Student: The target is the regulatory protein RecX from Pseudidiomarina.

Target sequence: MVAEEATSEELRVQAEESLLRLLGRREHSQFELRQKLRQRGFPNDIIQALLVKAETNGWQSDERYTEIWLRQQLATGNGPLKIKAKAASKGIGSELLDHALMQAEPDWVAIGFEQLCKRFGAAPAAQKSEREKRMRYLQGRGFNFDHVKQILAQQNASDDAHSY

Starting minibinder: MKFSKELLDLIIAGIEGYANNPNFDAEKFFEEVLEMFKGQYTDEEFEEIKKLYEEGLKKVKEENQ

Predicted starting complex, target first:
Amino acid sequence: MVAEEATSEELRVQAEESLLRLLGRREHSQFELRQKLRQRGFPNDIIQALLVKAETNGWQSDERYTEIWLRQQLATGNGPLKIKAKAASKGIGSELLDHALMQAEPDWVAIGFEQLCKRFGAAPAAQKSEREKRMRYLQGRGFNFDHVKQILAQQNASDDAHSY
Amino acid sequence: MKFSKELLDLIIAGIEGYANNPNFDAEKFFEEVLEMFKGQYTDEEFEEIKKLYEEGLKKVKEENQ
Repeated sequence: MVAEEATSEELRVQAEESLLRLLGRREHSQFELRQKLRQRGFPNDIIQALLVKAETNGWQSDERYTEIWLRQQLATGNGPLKIKAKAASKGIGSELLDHALMQAEPDWVAIGFEQLCKRFGAAPAAQKSEREKRMRYLQGRGFNFDHVKQILAQQNASDDAHSY
Repeated sequence: MKFSKELLDLIIAGIEGYANNPNFDAEKFFEEVLEMFKGQYTDEEFEEIKKLYEEGLKKVKEENQ
């Protein structure tokens, strides 16, 4: 009884120290912290209590994590479908992601166009095979069909204005 | 390969998303993927990839129990 209580308190202290070191490096999602603390061998009940404490004390916030993470995804030039799948694999709930997207109000066509130009330059595709390659690239980044069409059309319109 | 790498990667990502977050609406996600590739595959090909996706989700659901 006494030895078990001392062991539990020692584990709580160690788990909290581990969590605070992780959060001192960067924001983490609650899902990510749970995975890392599980990997370090802490019992689930200790981890769960600690995650509640961390959220209550403001040490951790899935909202802050999601905002920073989403900003990075947009800067990388990822489209909405890729972001959705990656958020799920990070344990970010769909409601939280939808809220973050509503606040960011990303211009998907502008984001995709910038990424396309960084990869392929500003000039439109000279041949059908190059246009198809660019379409596959944008699709692989998670842009939907309507966005891909608009992105490629914007590149053509820019070239036409330049030609005149 | 019948299906592009880009489509298969998205299908795998959807299954992994569900595996890591059971509240992820994997069915809605798949519908969005199909819309993304509209016109690039036949209806029969879409049924094939749908069956693969559903099999992956079923396996994850069984493992999570």

Tutor: All structures and outcomes here are computed predictions about the interface, not measurements.

Student: What does the first step, M36->I in the binder, do?

Tutor: It outperforms the starting design in silico and becomes the incumbent. On helix 2, isoleucine keeps methionine's contacts with target L81, Q139 and G142, adding N144 and a backbone hydrogen bond to Q139. The pose shifts: binder L10 meets target K82, binder F37 meets target Q139, and binder F24 replaces F29 against target K84. The branched side chain may seat the helix more snugly.

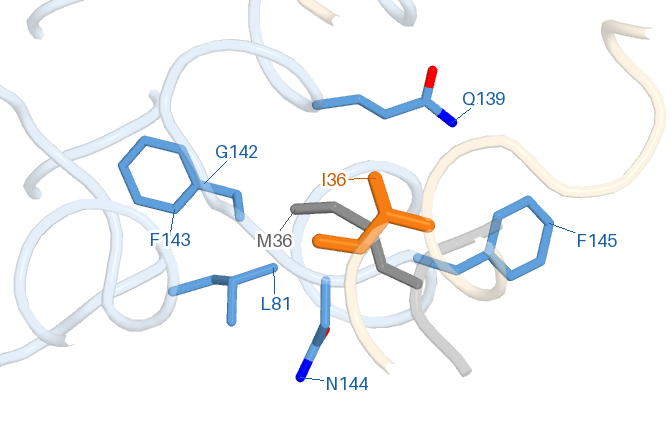
M36->I, with the old side chain gray, the new one orange, and target residues including L81, Q139, G142 and N144 blue. Dashes in these pictures mark polar contacts in a single prediction; only those that persist from model to model count as bonds in the text.

Student: With I36 in place, what about E16->R + F24->L + V33->T?

Tutor: Predicted binding is weaker. The binder's loop residue F24 lies against target K84, A85 and A88, whereas leucine finds no lasting contact. Polar threonine loosens position 33's hold on target L81, and position 16 still only grazes target S89. Binder Y18 gains target A85 and A88, but binder N20 loses target F31 and its hydrogen bond to S89. No single substitution can be blamed.

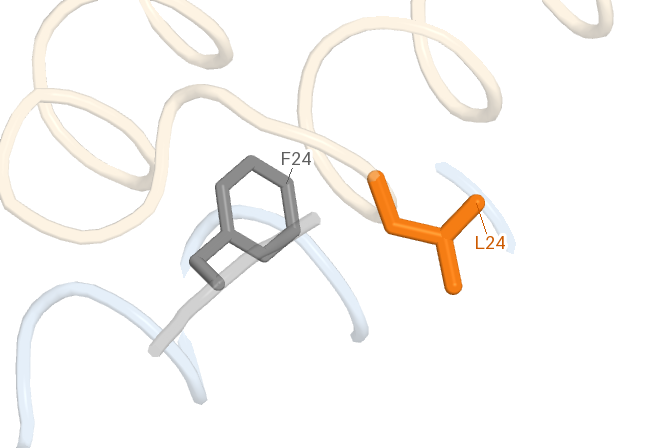
F24->L, with the old binder laid onto the new pose and no target residue near enough to draw.

Student: And G14->F + F24->I + E32->N?

Tutor: That underperforms badly in silico, with no reliable placement of the binder. It removes the F24 ring and binder E32's salt bridge to target K84, while adding bulk near target A85. Any of these could contribute.

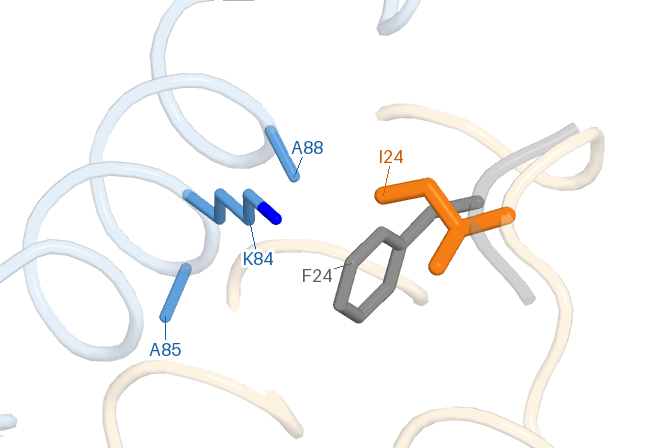
F24->I beside target K84, A85 and A88.

Student: What happens with G14->I alone?

Tutor: It is predicted to bind far more weakly, and again the pose is uncertain. G14, on helix 1, just brushes target A85. Both bulky replacements accompany a lost pose, suggesting that there is little room here.

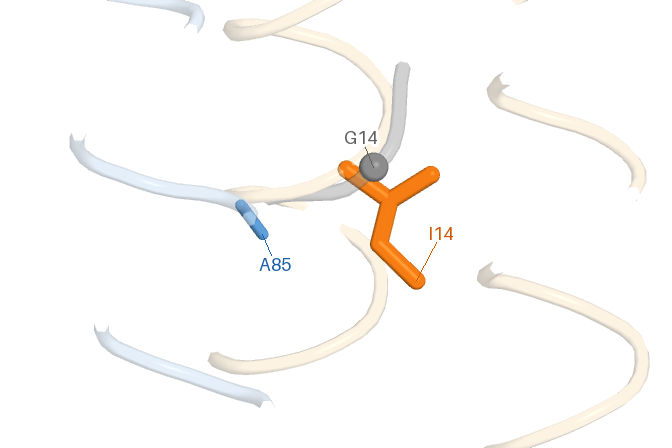
G14->I beside target A85.

Student: How does F29->Y fare?

Tutor: It comes out level with the incumbent in silico and is not kept. Either ring at this helix 2 position rests on target L81 and A85, so the added hydroxyl seems tolerated without offering anything.

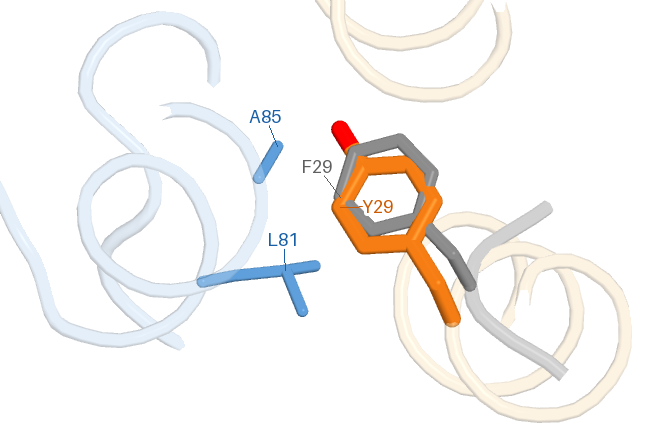
F29->Y with target L81 and A85.

Student: And F29->L at the same position?

Tutor: Leucine underperforms in silico. It still meets target L81 and A85, but binder F24 loses target K84. An aromatic ring may fill this space better and help support the nearby loop.

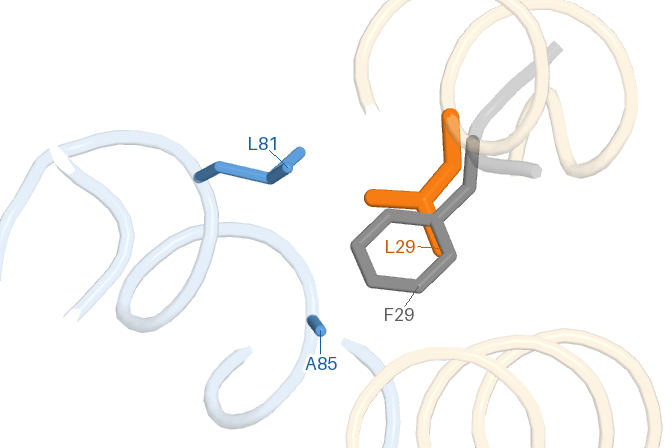
F29->L with target L81 and A85.

Student: What does E6->R do?

Tutor: Modelled binding weakens sharply, and no dependable pose emerges. E6, on helix 1, sits against target G140. With target R136 and R141 in that same stretch, swapping a negative charge for a positive one plausibly causes repulsion.

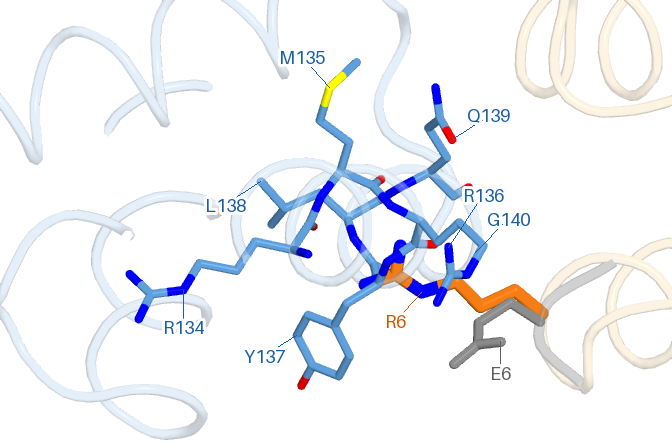
E6->R laid onto the earlier design's pose, with target R134 through G140.

Student: What about F37->G?

Tutor: It outperforms the incumbent by a wide margin in silico and is carried forward. The helix 2 phenylalanine leans on target Q139, which glycine hardly reaches. Elsewhere, binder E6 gains target Y137, binder L10 gains target L81, and binder Q40 trades its hydrogen bond to target Q139 for a backbone one to R136. Removing the ring may let the surrounding surface settle closer, so a residue making contact can still be in the way.

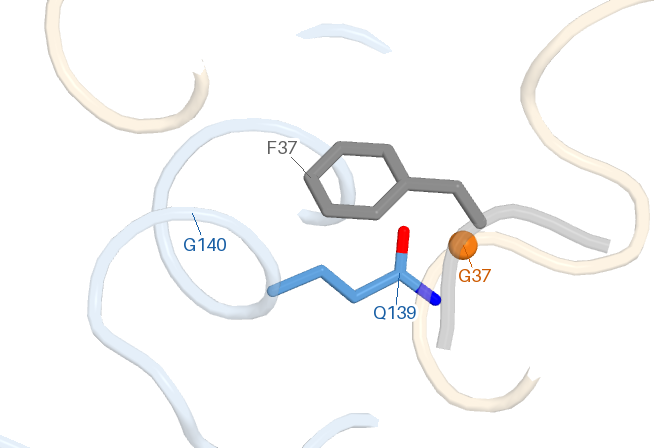
F37->G beside target Q139 and G140.

Student: On the design with I36 and G37, how does G17->A do?

Tutor: Predicted binding is essentially unchanged, so glycine stays. On helix 1, it skims target A85, A88 and S89. Alanine's methyl group presses on A85, but binder N21 loses target A88, and the two effects may cancel.

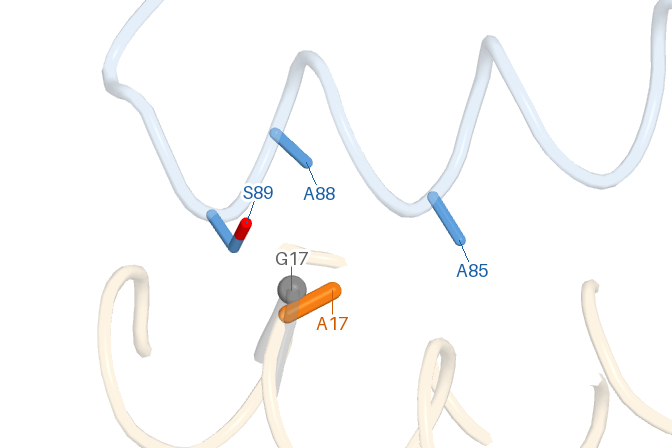
G17->A with target A85, A88 and S89.

Student: And F29->V?

Tutor: This step underperforms severely in silico, leaving no trustworthy pose. Short, branched valine probably cannot cover target L81 and A85 as the ring does, and it suits helices less well. That fits the series: tyrosine matches phenylalanine, leucine falls behind, and valine falls much further.

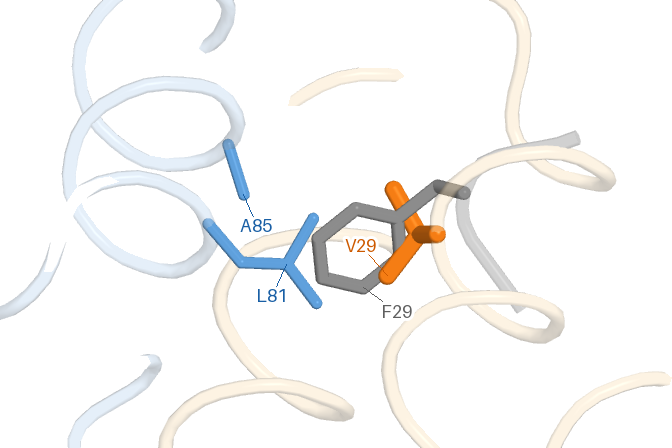
F29->V laid onto the earlier design's pose, with target L81 and A85.

Student: What comes of A13->G?

Tutor: The variant is predicted to bind more weakly. A13, on helix 1, lightly touches target A85 and K86. Glycine retains only the touch on A85, and binder N21 loses target A88. The methyl group may both fill a small gap and steady the helix.

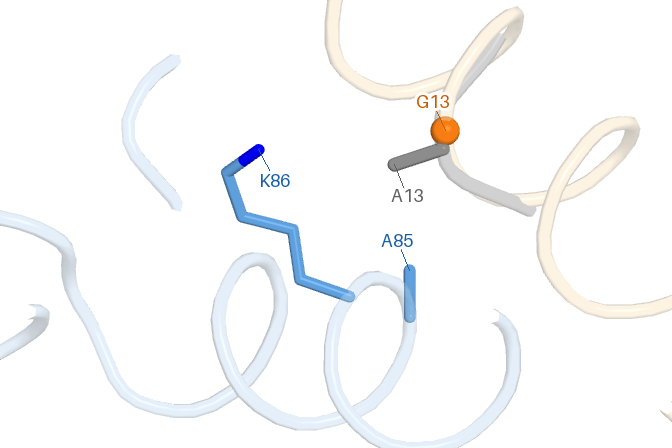
A13->G beside target A85 and K86.

Student: How about L7->F?

Tutor: It ties with the incumbent in silico and is not adopted. Both side chains, on helix 1, only graze target G140, so the ring appears to find nothing new. Binder I36 loses target G142 at no evident cost.

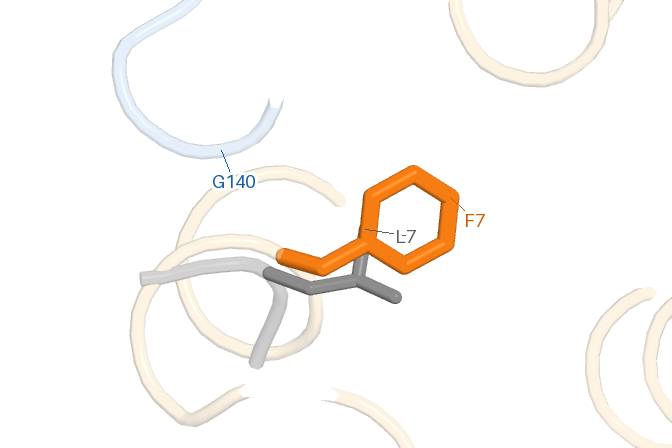
L7->F near target G140.

Student: And the same exchange further along, L10->F?

Tutor: Here predicted binding is much weaker. L10 nestles against target L81, K82 and G140. Phenylalanine keeps these and adds G142, while binder N21 gains a hydrogen bond to the backbone of target I92. However, binder E6 loses target Y137, binder F24 loses target A85, and binder Q40 loses its backbone hydrogen bond to target R136. The larger ring may lever other parts of the interface out of place.

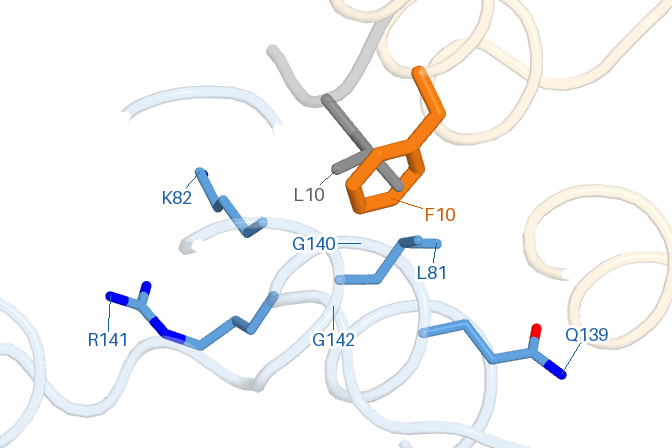
L10->F among target L81, K82 and Q139 through G142.

Student: What does A13->V + V33->I + Y41->F give?

Tutor: It underperforms heavily in silico. Valine sits more firmly on target A85 and K86, position 33 still hardly reaches target L81, and loop position 41 stays on target R136. Binder E45 even gains a salt bridge to R136. These contacts do not explain the drop, and the substitutions' effects cannot be separated.

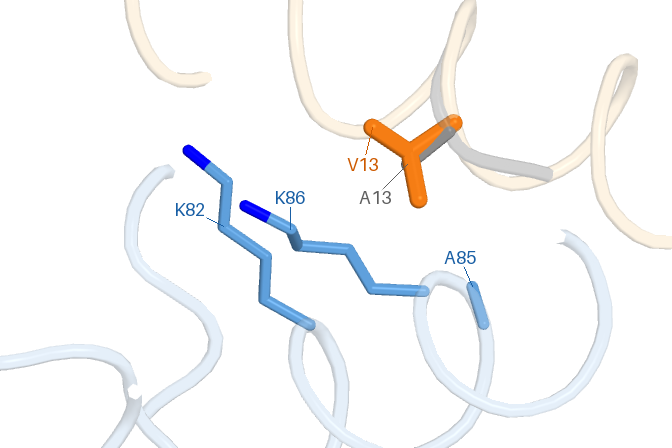
A13->V with target K82, A85 and K86.

Student: What about A19->K + N20->H + I49->L?

Tutor: This combination is predicted to bind more tightly, and it becomes the incumbent. Neither position 19 on helix 1 nor position 49 on helix 3 holds a steady contact with the target, before or after. H20 stays against target S89 but lacks asparagine's hydrogen bond to that residue's backbone and its contact with target F31. The contacts leave the gain unexplained, so credit belongs to the set as a whole.

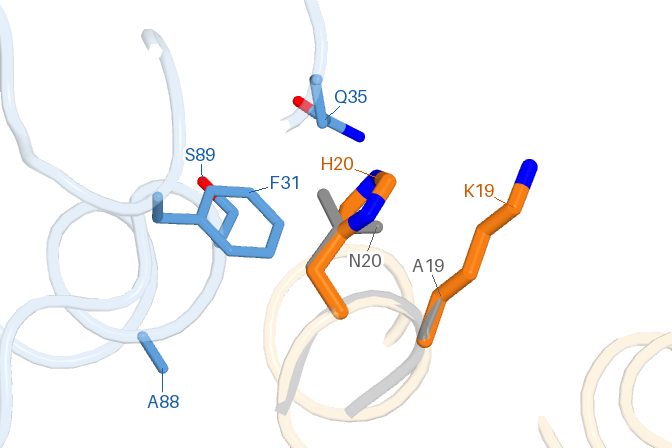
N20->H and A19->K, with target F31, Q35, A88 and S89.

Student: How does A13->G behave on this new incumbent?

Tutor: Once more it underperforms in silico. The light touch on target K86 disappears while that on A85 remains. Seeing this in both backgrounds strengthens the inference that alanine's methyl group is useful here.

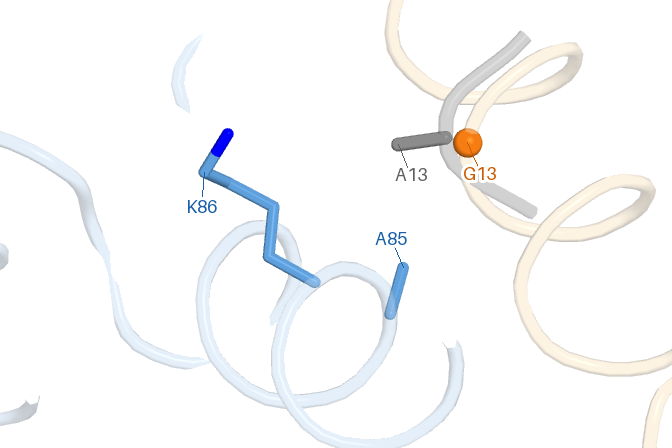
A13->G next to target A85 and K86.

Student: And M1->D + E6->Y + A13->I?

Tutor: Binding is predicted to be far weaker. At the binder's N-terminus, D1 turns a faint contact with target R136 into a salt bridge. Y6 lies on target R136 and Y137, where glutamate meets Y137 and G140, and I13 presses on target K82, A85 and K86. Meanwhile binder L10 loses target L81 and G140, and binder Q40 no longer rests against R136. Bulk at 13 might prop the surfaces apart, which would fit the valine step, but neither step isolates it.

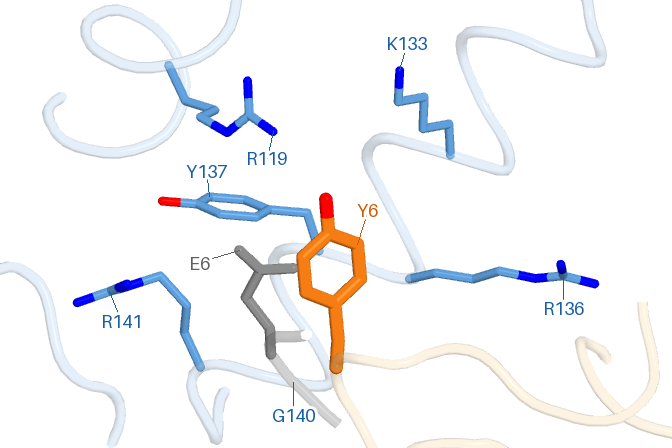
E6->Y with target residues including R136, Y137, G140 and R141.

Student: Which design is best overall?

Tutor: The one carrying A19->K + N20->H + M36->I + F37->G + I49->L. It far outperforms the starting design in silico, and its interface is predicted with confidence.

Final sequence: MKFSKELLDLIIAGIEGYKHNPNFDAEKFFEEVLEIGKGQYTDEEFEELKKLYEEGLKKVKEENQ

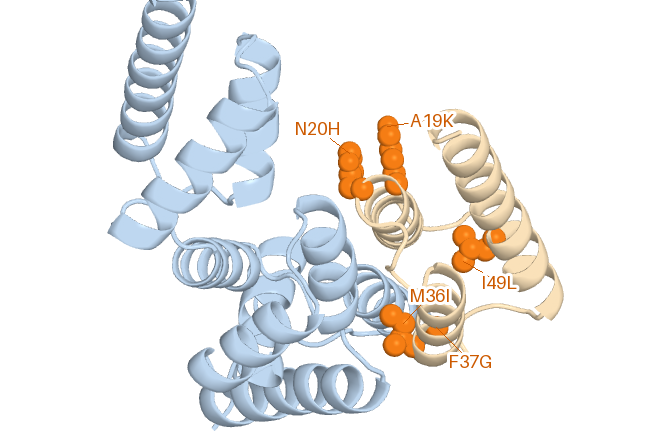
The final complex, with the target pale blue, the binder pale orange, and side chains that differ from the start as orange spheres.

Student: So what does this target want from a binder?

Tutor: The predictions favor hydrophobic cover for the target helix bearing L81, A85 and A88. On the binder, that means leucine at 10, an aromatic ring at 29 and probably phenylalanine at 24, with E32 pairing with target K84 alongside. Isoleucine at 36 spans target L81, Q139, G142 and N144, and glycine is strongly preferred to phenylalanine at 37.

At one edge, binder E6, Q40 and Y41 meet the arginine-rich target stretch around R136 and G140. At the other, binder H20 and N21 meet target S89 and A88, although H20 is favored only as part of a set with K19 and L49.

In the binder, the predictions argue against arginine at 6, phenylalanine at 10, bulk at 14 and smaller aliphatic side chains at 29. At 13 they favor alanine over glycine and, less certainly, over larger branched residues. Overall, they favor side chains sized to let the whole surface fit over those that add a local contact at the expense of others.